# Side-chain swaps in a minibinder against a Spo0E family phosphatase

The target was an aspartyl-phosphate phosphatase of the Spo0E family, from Bacillaceae.

Target sequence: MKEKASYEKQQVQLEKLREKMVSAALTHGIHHPIVLHYSKQVDAKHNLLMEMAKEQKVNSNLTDCQMV

Starting binder sequence: PLVRISDSILEKIKRKKSQFSGESSEILSILYKAFKENPEIDIDEIRRMFKVLLKMAPEEEAEEMERVLDEILEEIEEEVKKQNN

This is the structural model for those sequences.
Amino acid sequence: MKEKASYEKQQVQLEKLREKMVSAALTHGIHHPIVLHYSKQVDAKHNLLMEMAKEQKVNSNLTDCQMV
Amino acid sequence: PLVRISDSILEKIKRKKSQFSGESSEILSILYKAFKENPEIDIDEIRRMFKVLLKMAPEEEAEEMERVLDEILEEIEEEVKKQNN
């Protein structure tokens, strides 16, 4: 339960990062260093979400095996 | 190599932009502005820029945005061939 809420929180944060990235690119241009900064944060958050999704699947599978 | 961004490519971006609303339209506005401000640009820089633009798209729109950007990139790559011939 705590991990599902954290995953959803991370998804919301990723969307907010994308919105900031779009706004920065519109204001400063796509080549501005702040856009690169947000792009790296988006990558890091996306990778985190992918790892959390894998852990949720593995933990769910292990729980099922243990109960059987 | 350097690529001269033709008016045809700019018009294609405008047409694609009009087919979207919200963030996808804004993403294509960013691309349009970048090409308008940098009419001669390295193809490797264009590829890097497209990777950044794709990261801006929400997951729900990412596939369509990728398809649009791939179409634009293919036209740009054809322009490179013409300019080298």
């Amino acid at each position: 339960m705590k991990e599902k809420a954290s995953y959803e929180k991370q998804q919301v944060q990723l969307e907010k990062l994308r919105e900031k990235m779009v706004s920065a690119a519109l204001t400063h241009g796509i080549h501005h260093p702040i856009v690169l900064h947000y792009s790296k944060q988006v990558d890091a958050k996306h990778n985190l979400l992918m790892e959390m999704a894998k852990e949720q699947k593995v933990n769910s599978n292990l729980t099922d095996c243990q109960m059987v | 190599p350097l690529v001269r961004i033709s008016d045809s490519i700019l018009e294609k971006i405008k047409r694609k932009k009009s087919q979207f609303s919200g963030e996808s339209s804004e993403i294509l506005s960013i691309l349009y502005k970048a090409f308008k401000e940098n009419p001669e640009i390295d193809i490797d820089e264009i590829r890097r820029m497209f990777k950044v633009l794709l990261k801006m798209a929400p997951e729900e729109e990412a596939e369509e945005m990728e398809r649009v950007l791939d179409e634009i990139l293919e036209e740009i790559e054809e322009e490179v061939k013409k300019q080298n011939n």

All structures and binding outcomes described here were estimated by computation, and none was measured.

## I30W and V52M

Binder I30, on helix 2, lay against target V22, A25, L26 and I30, while binder V52, on helix 3, met target M21 and I30. The I30W/V52M variant was predicted to bind far less avidly than the starting sequence, which remained the working design. No reliable bound arrangement emerged. Tryptophan was probably too bulky for this hydrophobic patch, although V52M may have contributed.

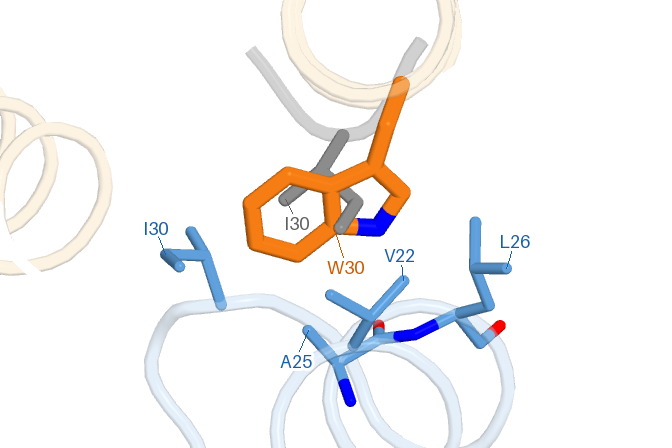
I30W beside target V22, A25, L26 and I30, with the old side chain gray, the new one orange and target residues blue. These views use one predicted model apiece and draw its polar contacts as dashes; the discussion ignores those that don't recur across predictions.

## M56N and P58I

Binder M56, on helix 3, rested on target M21 and V22, and loop residue P58 grazed target R18. The computed effect of these swaps was to weaken binding greatly, and they were dropped. The binder could not be placed with confidence, perhaps because a short, polar asparagine covered nonpolar surface poorly.

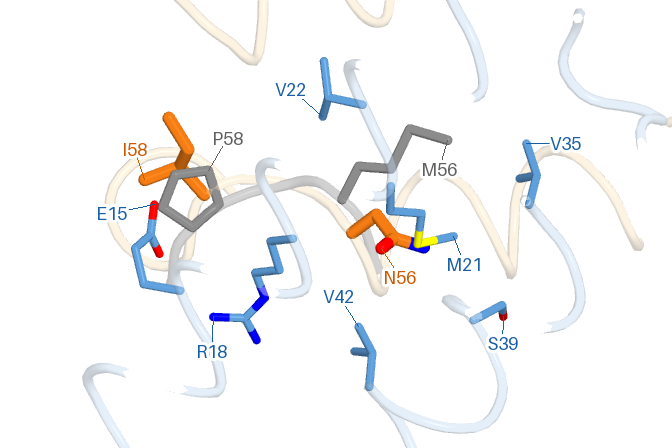
M56N and P58I, overlaid on the earlier pose, near target E15, R18, M21 and V22.

## E26D, K55G and P58R

Binder E26, on helix 2, touched target V22 and L26. On helix 3, K55 formed a salt bridge with target D43 and hydrogen bonds with target S39 and R18, the last through backbone. P58 skimmed that same arginine. The swaps were expected to leave the complex about as strong as before and were not kept.

D26 retained only target L26, and G55 only the backbone bond, while R58 gained a salt bridge to target E15. The new ion pair may have offset the losses.

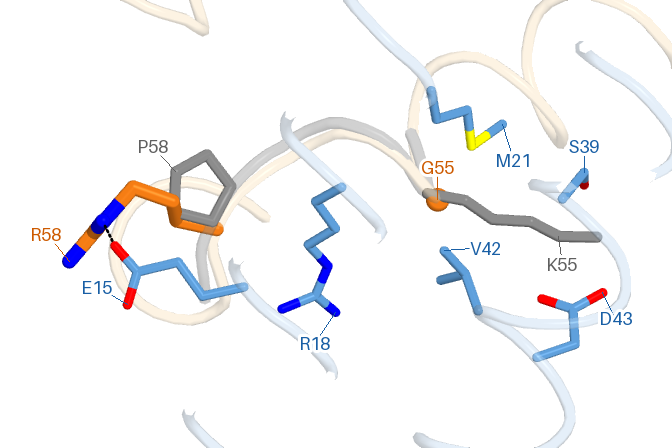
K55G and P58R with target E15, R18, S39 and D43.

## E26K and K33N

Along helix 2, binder E26 leaned on target V22 and L26, and K33 just reached L26. The predictions made this pair a winner for binding by a wide margin, and it became the working design.

K26 kept both packing partners, whereas N33 had no lasting contact. Binder E59 gained a salt bridge to target R18, binder M56 reached target I30, and binder E23 now packed against target E19 without the close approach of like charges. Lysine plausibly offered a long aliphatic stem and a charge better suited to a target helix bearing E15 and E19, but neither swap was tested alone.

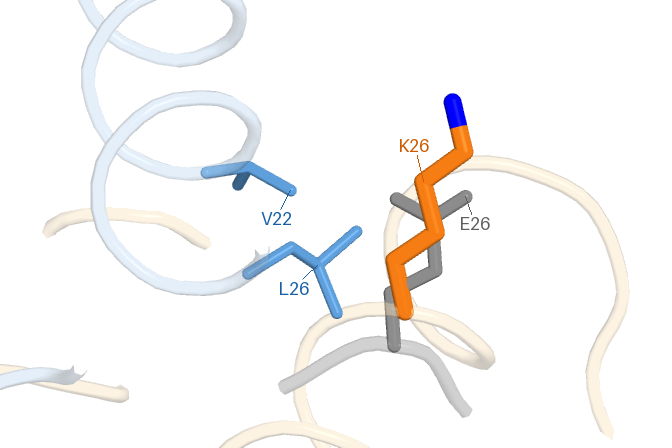
E26K beside target V22 and L26.

## I30P and E45D

Binder I30 occupied the hydrophobic patch, and E45, on helix 3, lay against target H31. The modelled interface after these swaps was far less stable, so the working design stood. No dependable pose was found. Proline lacks a backbone amide hydrogen and may have distorted helix 2 where it met the target.

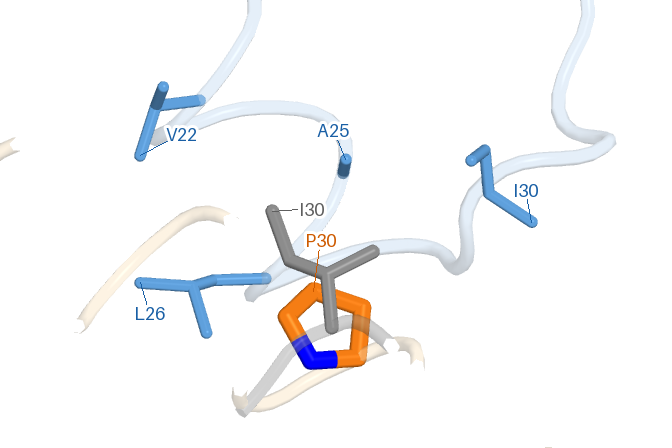
I30P, overlaid on the earlier pose, with target V22, A25, L26 and I30.

## E23F and I30W

On helix 2, binder E23 touched target E19, and binder I30 sat among target V22, A25, L26 and I30. The doubly aromatic variant was predicted to bind much less avidly and was discarded. Its placement was uncertain, as with the earlier I30W variant, which again suggested crowding by tryptophan.

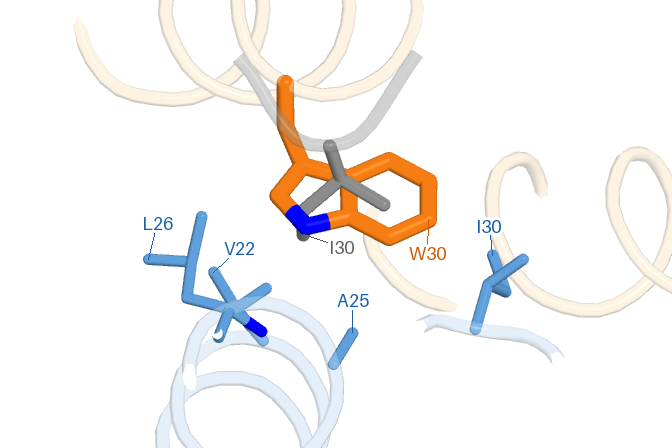
I30W with target V22, A25, L26 and I30.

## V52W and L53F

Binder V52 and L53, neighbours on helix 3, both contacted I30 in a target loop. Enlarging them together sharply weakened predicted binding, and neither swap was retained. The model gave no trustworthy complex. Two adjacent rings may have held the helix too far from the loop.

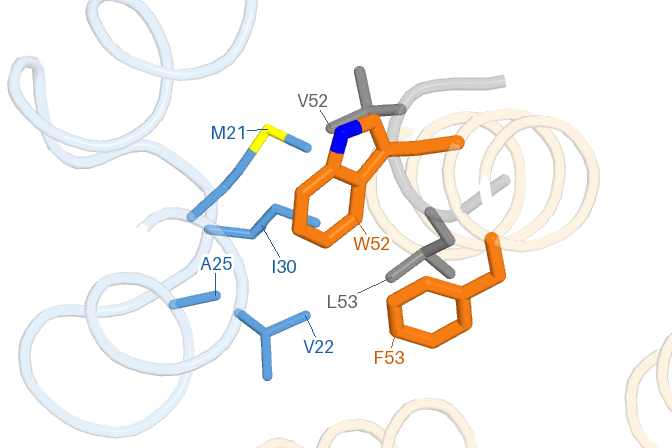
V52W and L53F near target M21, V22, A25 and I30.

## A57V and E59R

The binder loop held target R18 through a backbone hydrogen bond from A57 and a salt bridge from E59. These swaps were expected to weaken the complex and were set aside. Both new residues only brushed R18, and binder E23 lost its packing on target E19. The likeliest cause was the replacement of an attractive ion pair with two positive charges, though valine may also have altered the loop.

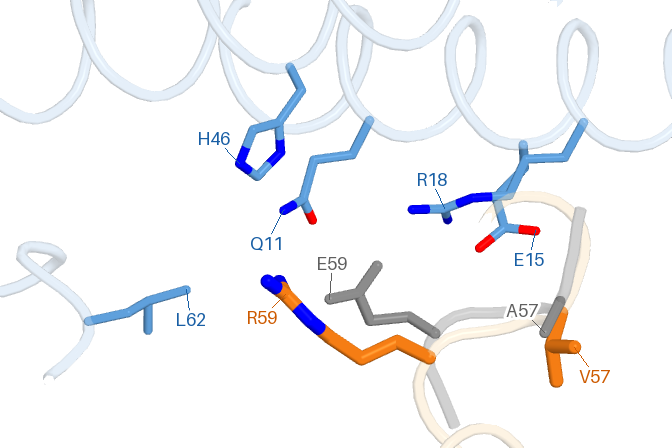
E59R and A57V with target residues including E15 and R18.

## K26E, E45F and A57D

Binder K26 lay across target V22 and L26, E45 met target H31, and A57 made a backbone hydrogen bond with target R18. Computation marked the trio as a heavy loser for binding, leaving the working design in place. No credible pose resulted. Undoing the earlier charge reversal at position 26 may have hurt, but the effects could not be separated.

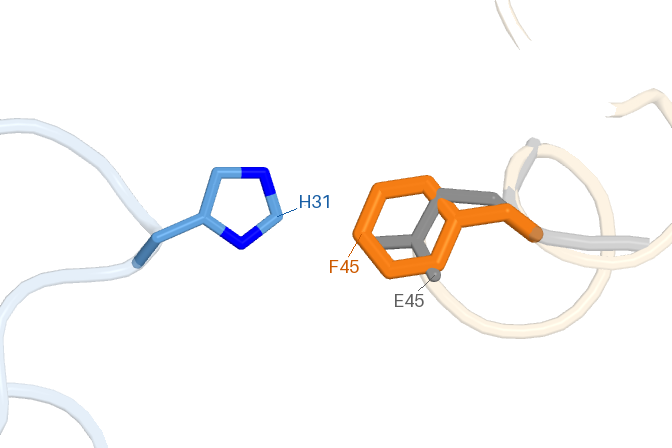
E45F, overlaid on the earlier pose, beside target H31.

## I30R and V52T

Binder I30 covered the patch around target A25, and binder V52 touched target I30. With these more polar residues, the interface was predicted to be far less stable, and the variant was dropped. The binder found no well-defined position, consistent with the cost of burying a charged arginine among nonpolar side chains.

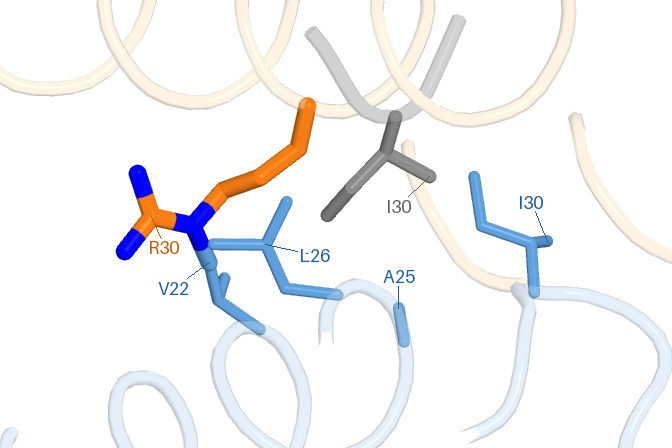
I30R facing target V22, A25, L26 and I30.

## E23S and I46V

Binder E23 lay against target E19, whereas I46, on helix 3, had no regular target partner. This variant was predicted to bind more avidly and became the working design. Neither new residue made a persistent contact, but binder I27 settled onto target V22. Removing an acid beside target E19 may have eased the approach of helix 2, although internal repacking around V46 was also possible.

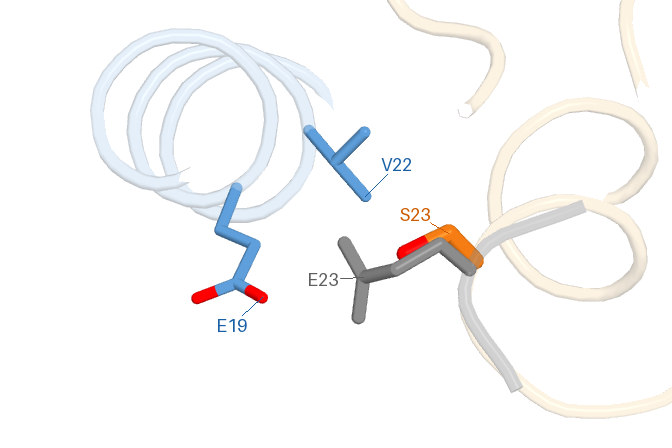
E23S near target E19 and V22.

## A34N and P58N

Binder A34, on helix 2, lightly touched target I30, and P58 now grazed target E15. The swaps left computed binding essentially as it was and were not adopted. N34 packed against target I30 and hydrogen-bonded to target H31, while N58 skimmed target E15 and R18. Binder I27 lost target V22, which may have cancelled the gains.

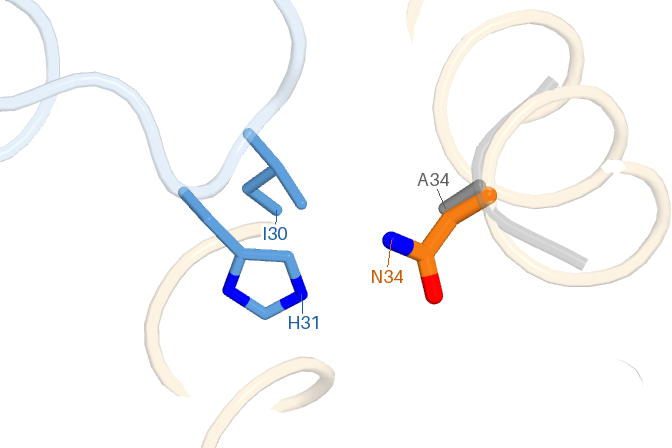
A34N beside target I30 and H31.

## L53F and P58V

Binder L53 rested on target I30, with P58 at the fringe of target E15. The pair was expected to weaken the complex severely and was not kept.

F53 still reached target I30, but binder I30 and M56 both lost hold of it. V58 brushed target R18, and binder E59 no longer sat near the like charge of target E15. The ring may have displaced its neighbours from their shared partner.

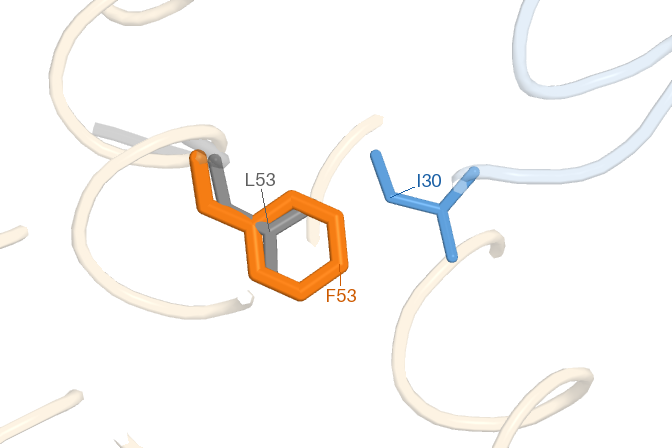
L53F beside target I30.

## V52I, A57G and P58S

Binder V52 contacted target I30, while A57 and P58 made glancing contact with target R18 and E15, respectively. In the predictions this combination lost heavily, and the working design stood.

The pose shifted. I52 reached target M21 as well as I30, and G57 formed a backbone hydrogen bond with target R18, but binder I27 left target V22 and binder E59 moved away from target E15. Adding glycine while removing proline may have loosened the loop, though the contacts alone did not explain so large a decline.

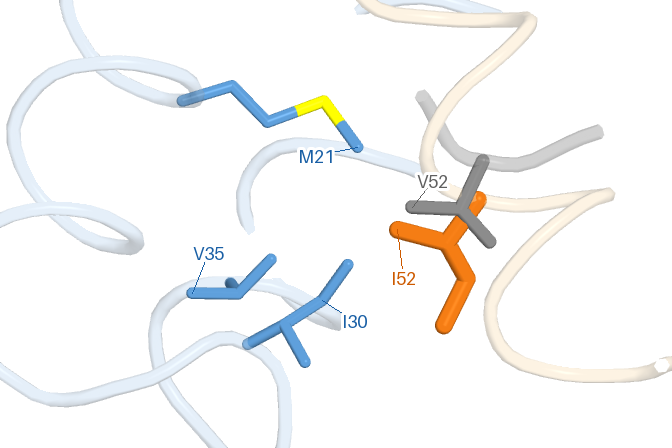
V52I with target M21, I30 and V35.

## I30L, E45D and E59P

Binder I30 filled the hydrophobic patch, E45 by now only grazed target H31, and E59 paired with target R18 while lying near target E15. The resulting interface was modelled as far less stable, and the swaps were discarded. No convincing pose remained. Proline could not preserve the salt bridge, which plausibly compounded any loss of fit at the other positions.

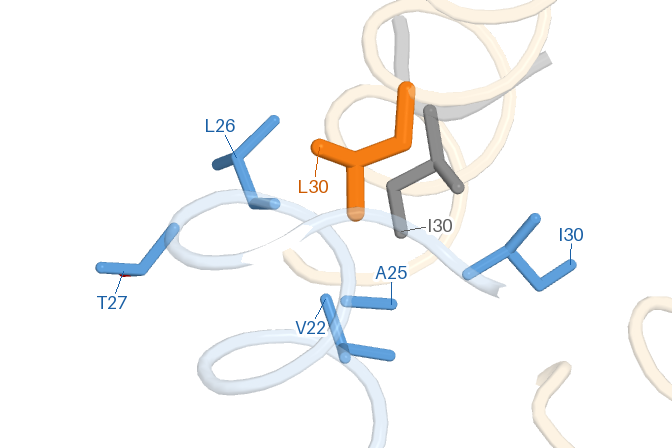
I30L, overlaid on the earlier pose, with target V22, A25, L26, T27 and I30.

## L53V and A57Y

Binder L53 bore on target I30, and A57 scarcely reached target R18. The variant was predicted to bind far less avidly and was not carried forward. It adopted a different pose, with V53 on target M21 and V22 and Y57 against target R18. A shorter side chain on the helix and a bulkier one in the loop may have tipped the binder into a poorer fit.

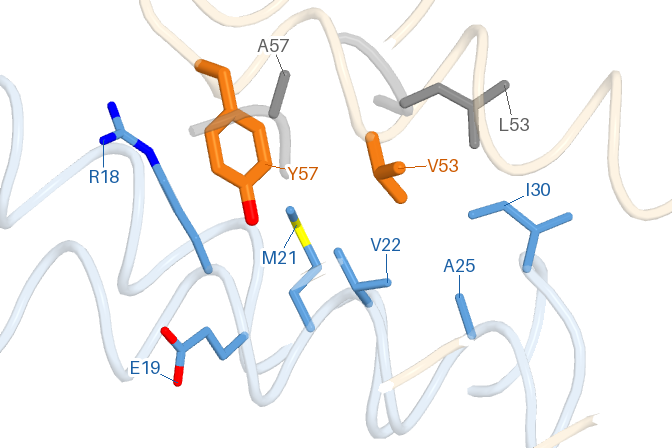
L53V and A57Y near target R18, M21, V22 and I30.

## S18A, E40V and F50I

Binder S18 on helix 1, E40 on a strand and F50 on helix 3 all lacked sustained contact with the target. Their replacement strengthened predicted binding, giving a new working design.

The new residues also stayed off the target. However, binder E45 gained a hydrogen bond to target H31 and binder M49 packed against that histidine, while binder M56 lost target I30. The benefit was presumably indirect, through an adjustment of the fold, and could not be assigned to one swap.

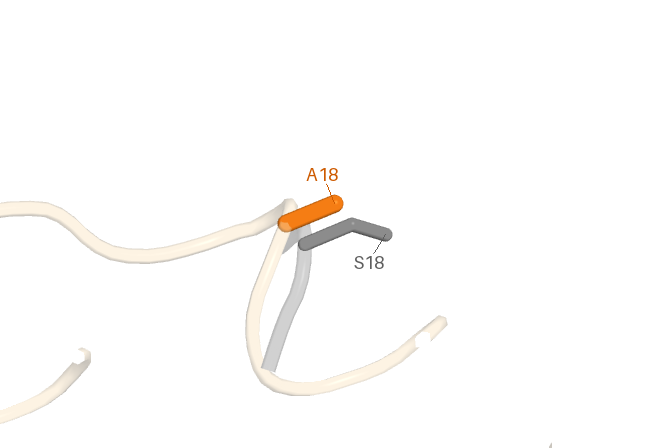
S18A, with no target residue near enough to be drawn.

## K36R and V52L

Binder K36, on helix 2, had no stable target partner, and V52 touched target I30. The swaps were expected to leave the strength of the complex roughly unchanged and were not kept. R36 stayed out of contact, L52 added target M21, and binder E59 gained a backbone hydrogen bond with target E15. Position 52 apparently had room for leucine, without evident benefit.

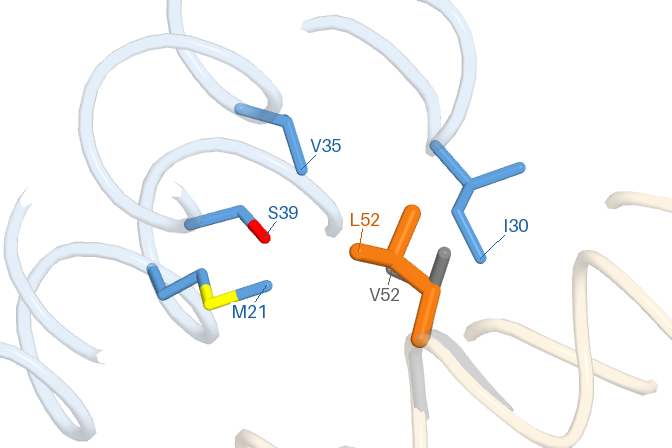
V52L with target M21, I30, V35 and S39.

## I30L and E45D

Binder I30 contacted target V22, A25, L26 and I30, and E45 both packed against and hydrogen-bonded to target H31. The pair was a predicted loser for binding, and the working design was retained.

L30 kept only target A25 and L26, and D45 lost H31. Binder I27 and M49 also parted from target V22 and H31, respectively, although binder K55 gained target M21 and E59 a backbone bond with target E15. Leucine branches differently from isoleucine, and aspartate is a methylene shorter than glutamate, so shape and reach probably mattered even with the chemistry conserved.

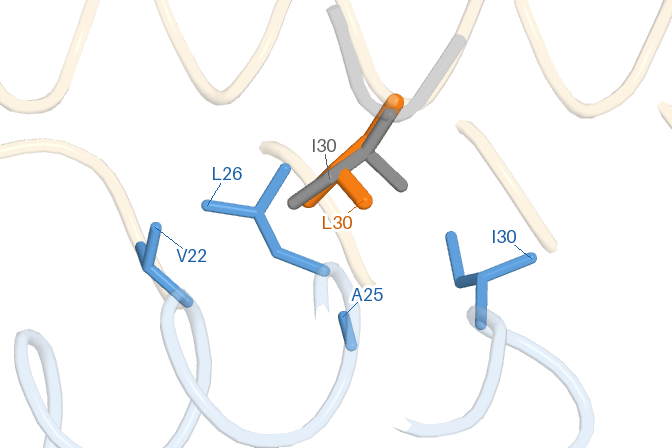
I30L against target V22, A25, L26 and I30.

## The resulting design

The best design overall carried S18A, E23S, E26K, K33N, E40V, I46V and F50I. It was predicted to bind far better than the starting sequence, through a confidently modelled interface.

Final binder sequence: PLVRISDSILEKIKRKKAQFSGSSSKILSILYNAFKENPVIDIDEVRRMIKVLLKMAPEEEAEEMERVLDEILEEIEEEVKKQNN

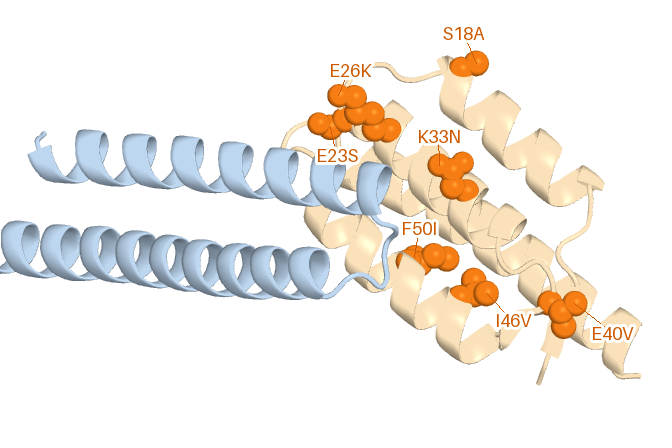
The whole final complex, with the target pale blue, the binder pale orange and side chains that differ from the start as orange spheres.

## What the predictions favored

The predictions favored a closely fitted, nonaromatic hydrophobic face over target M21, V22, A25, L26 and I30. Binder I30 lay at its centre, supported by I27, M49, V52, L53 and M56. Beside it, the preferred designs had lysine at position 26 and a small, neutral residue at 23, near target E19.

Long polar side chains secured the edges: binder E45 met target H31, binder K55 met target S39 and D43, and binder E59 met target R18. The K55 side chain appeared dispensable in a variant where R58 paired with target E15. Swaps outside the interface also helped, whereas added contacts alone did not ensure a gain.

Because swaps came in groups, individual liabilities remained inferences. Still, every variant that replaced binder I30, E45, L53, M56, A57 or E59 had weaker predicted binding. The predictions argued most for keeping isoleucine at binder position 30 and an acid opposite target R18, and for keeping rings, proline and charges out of the hydrophobic centre.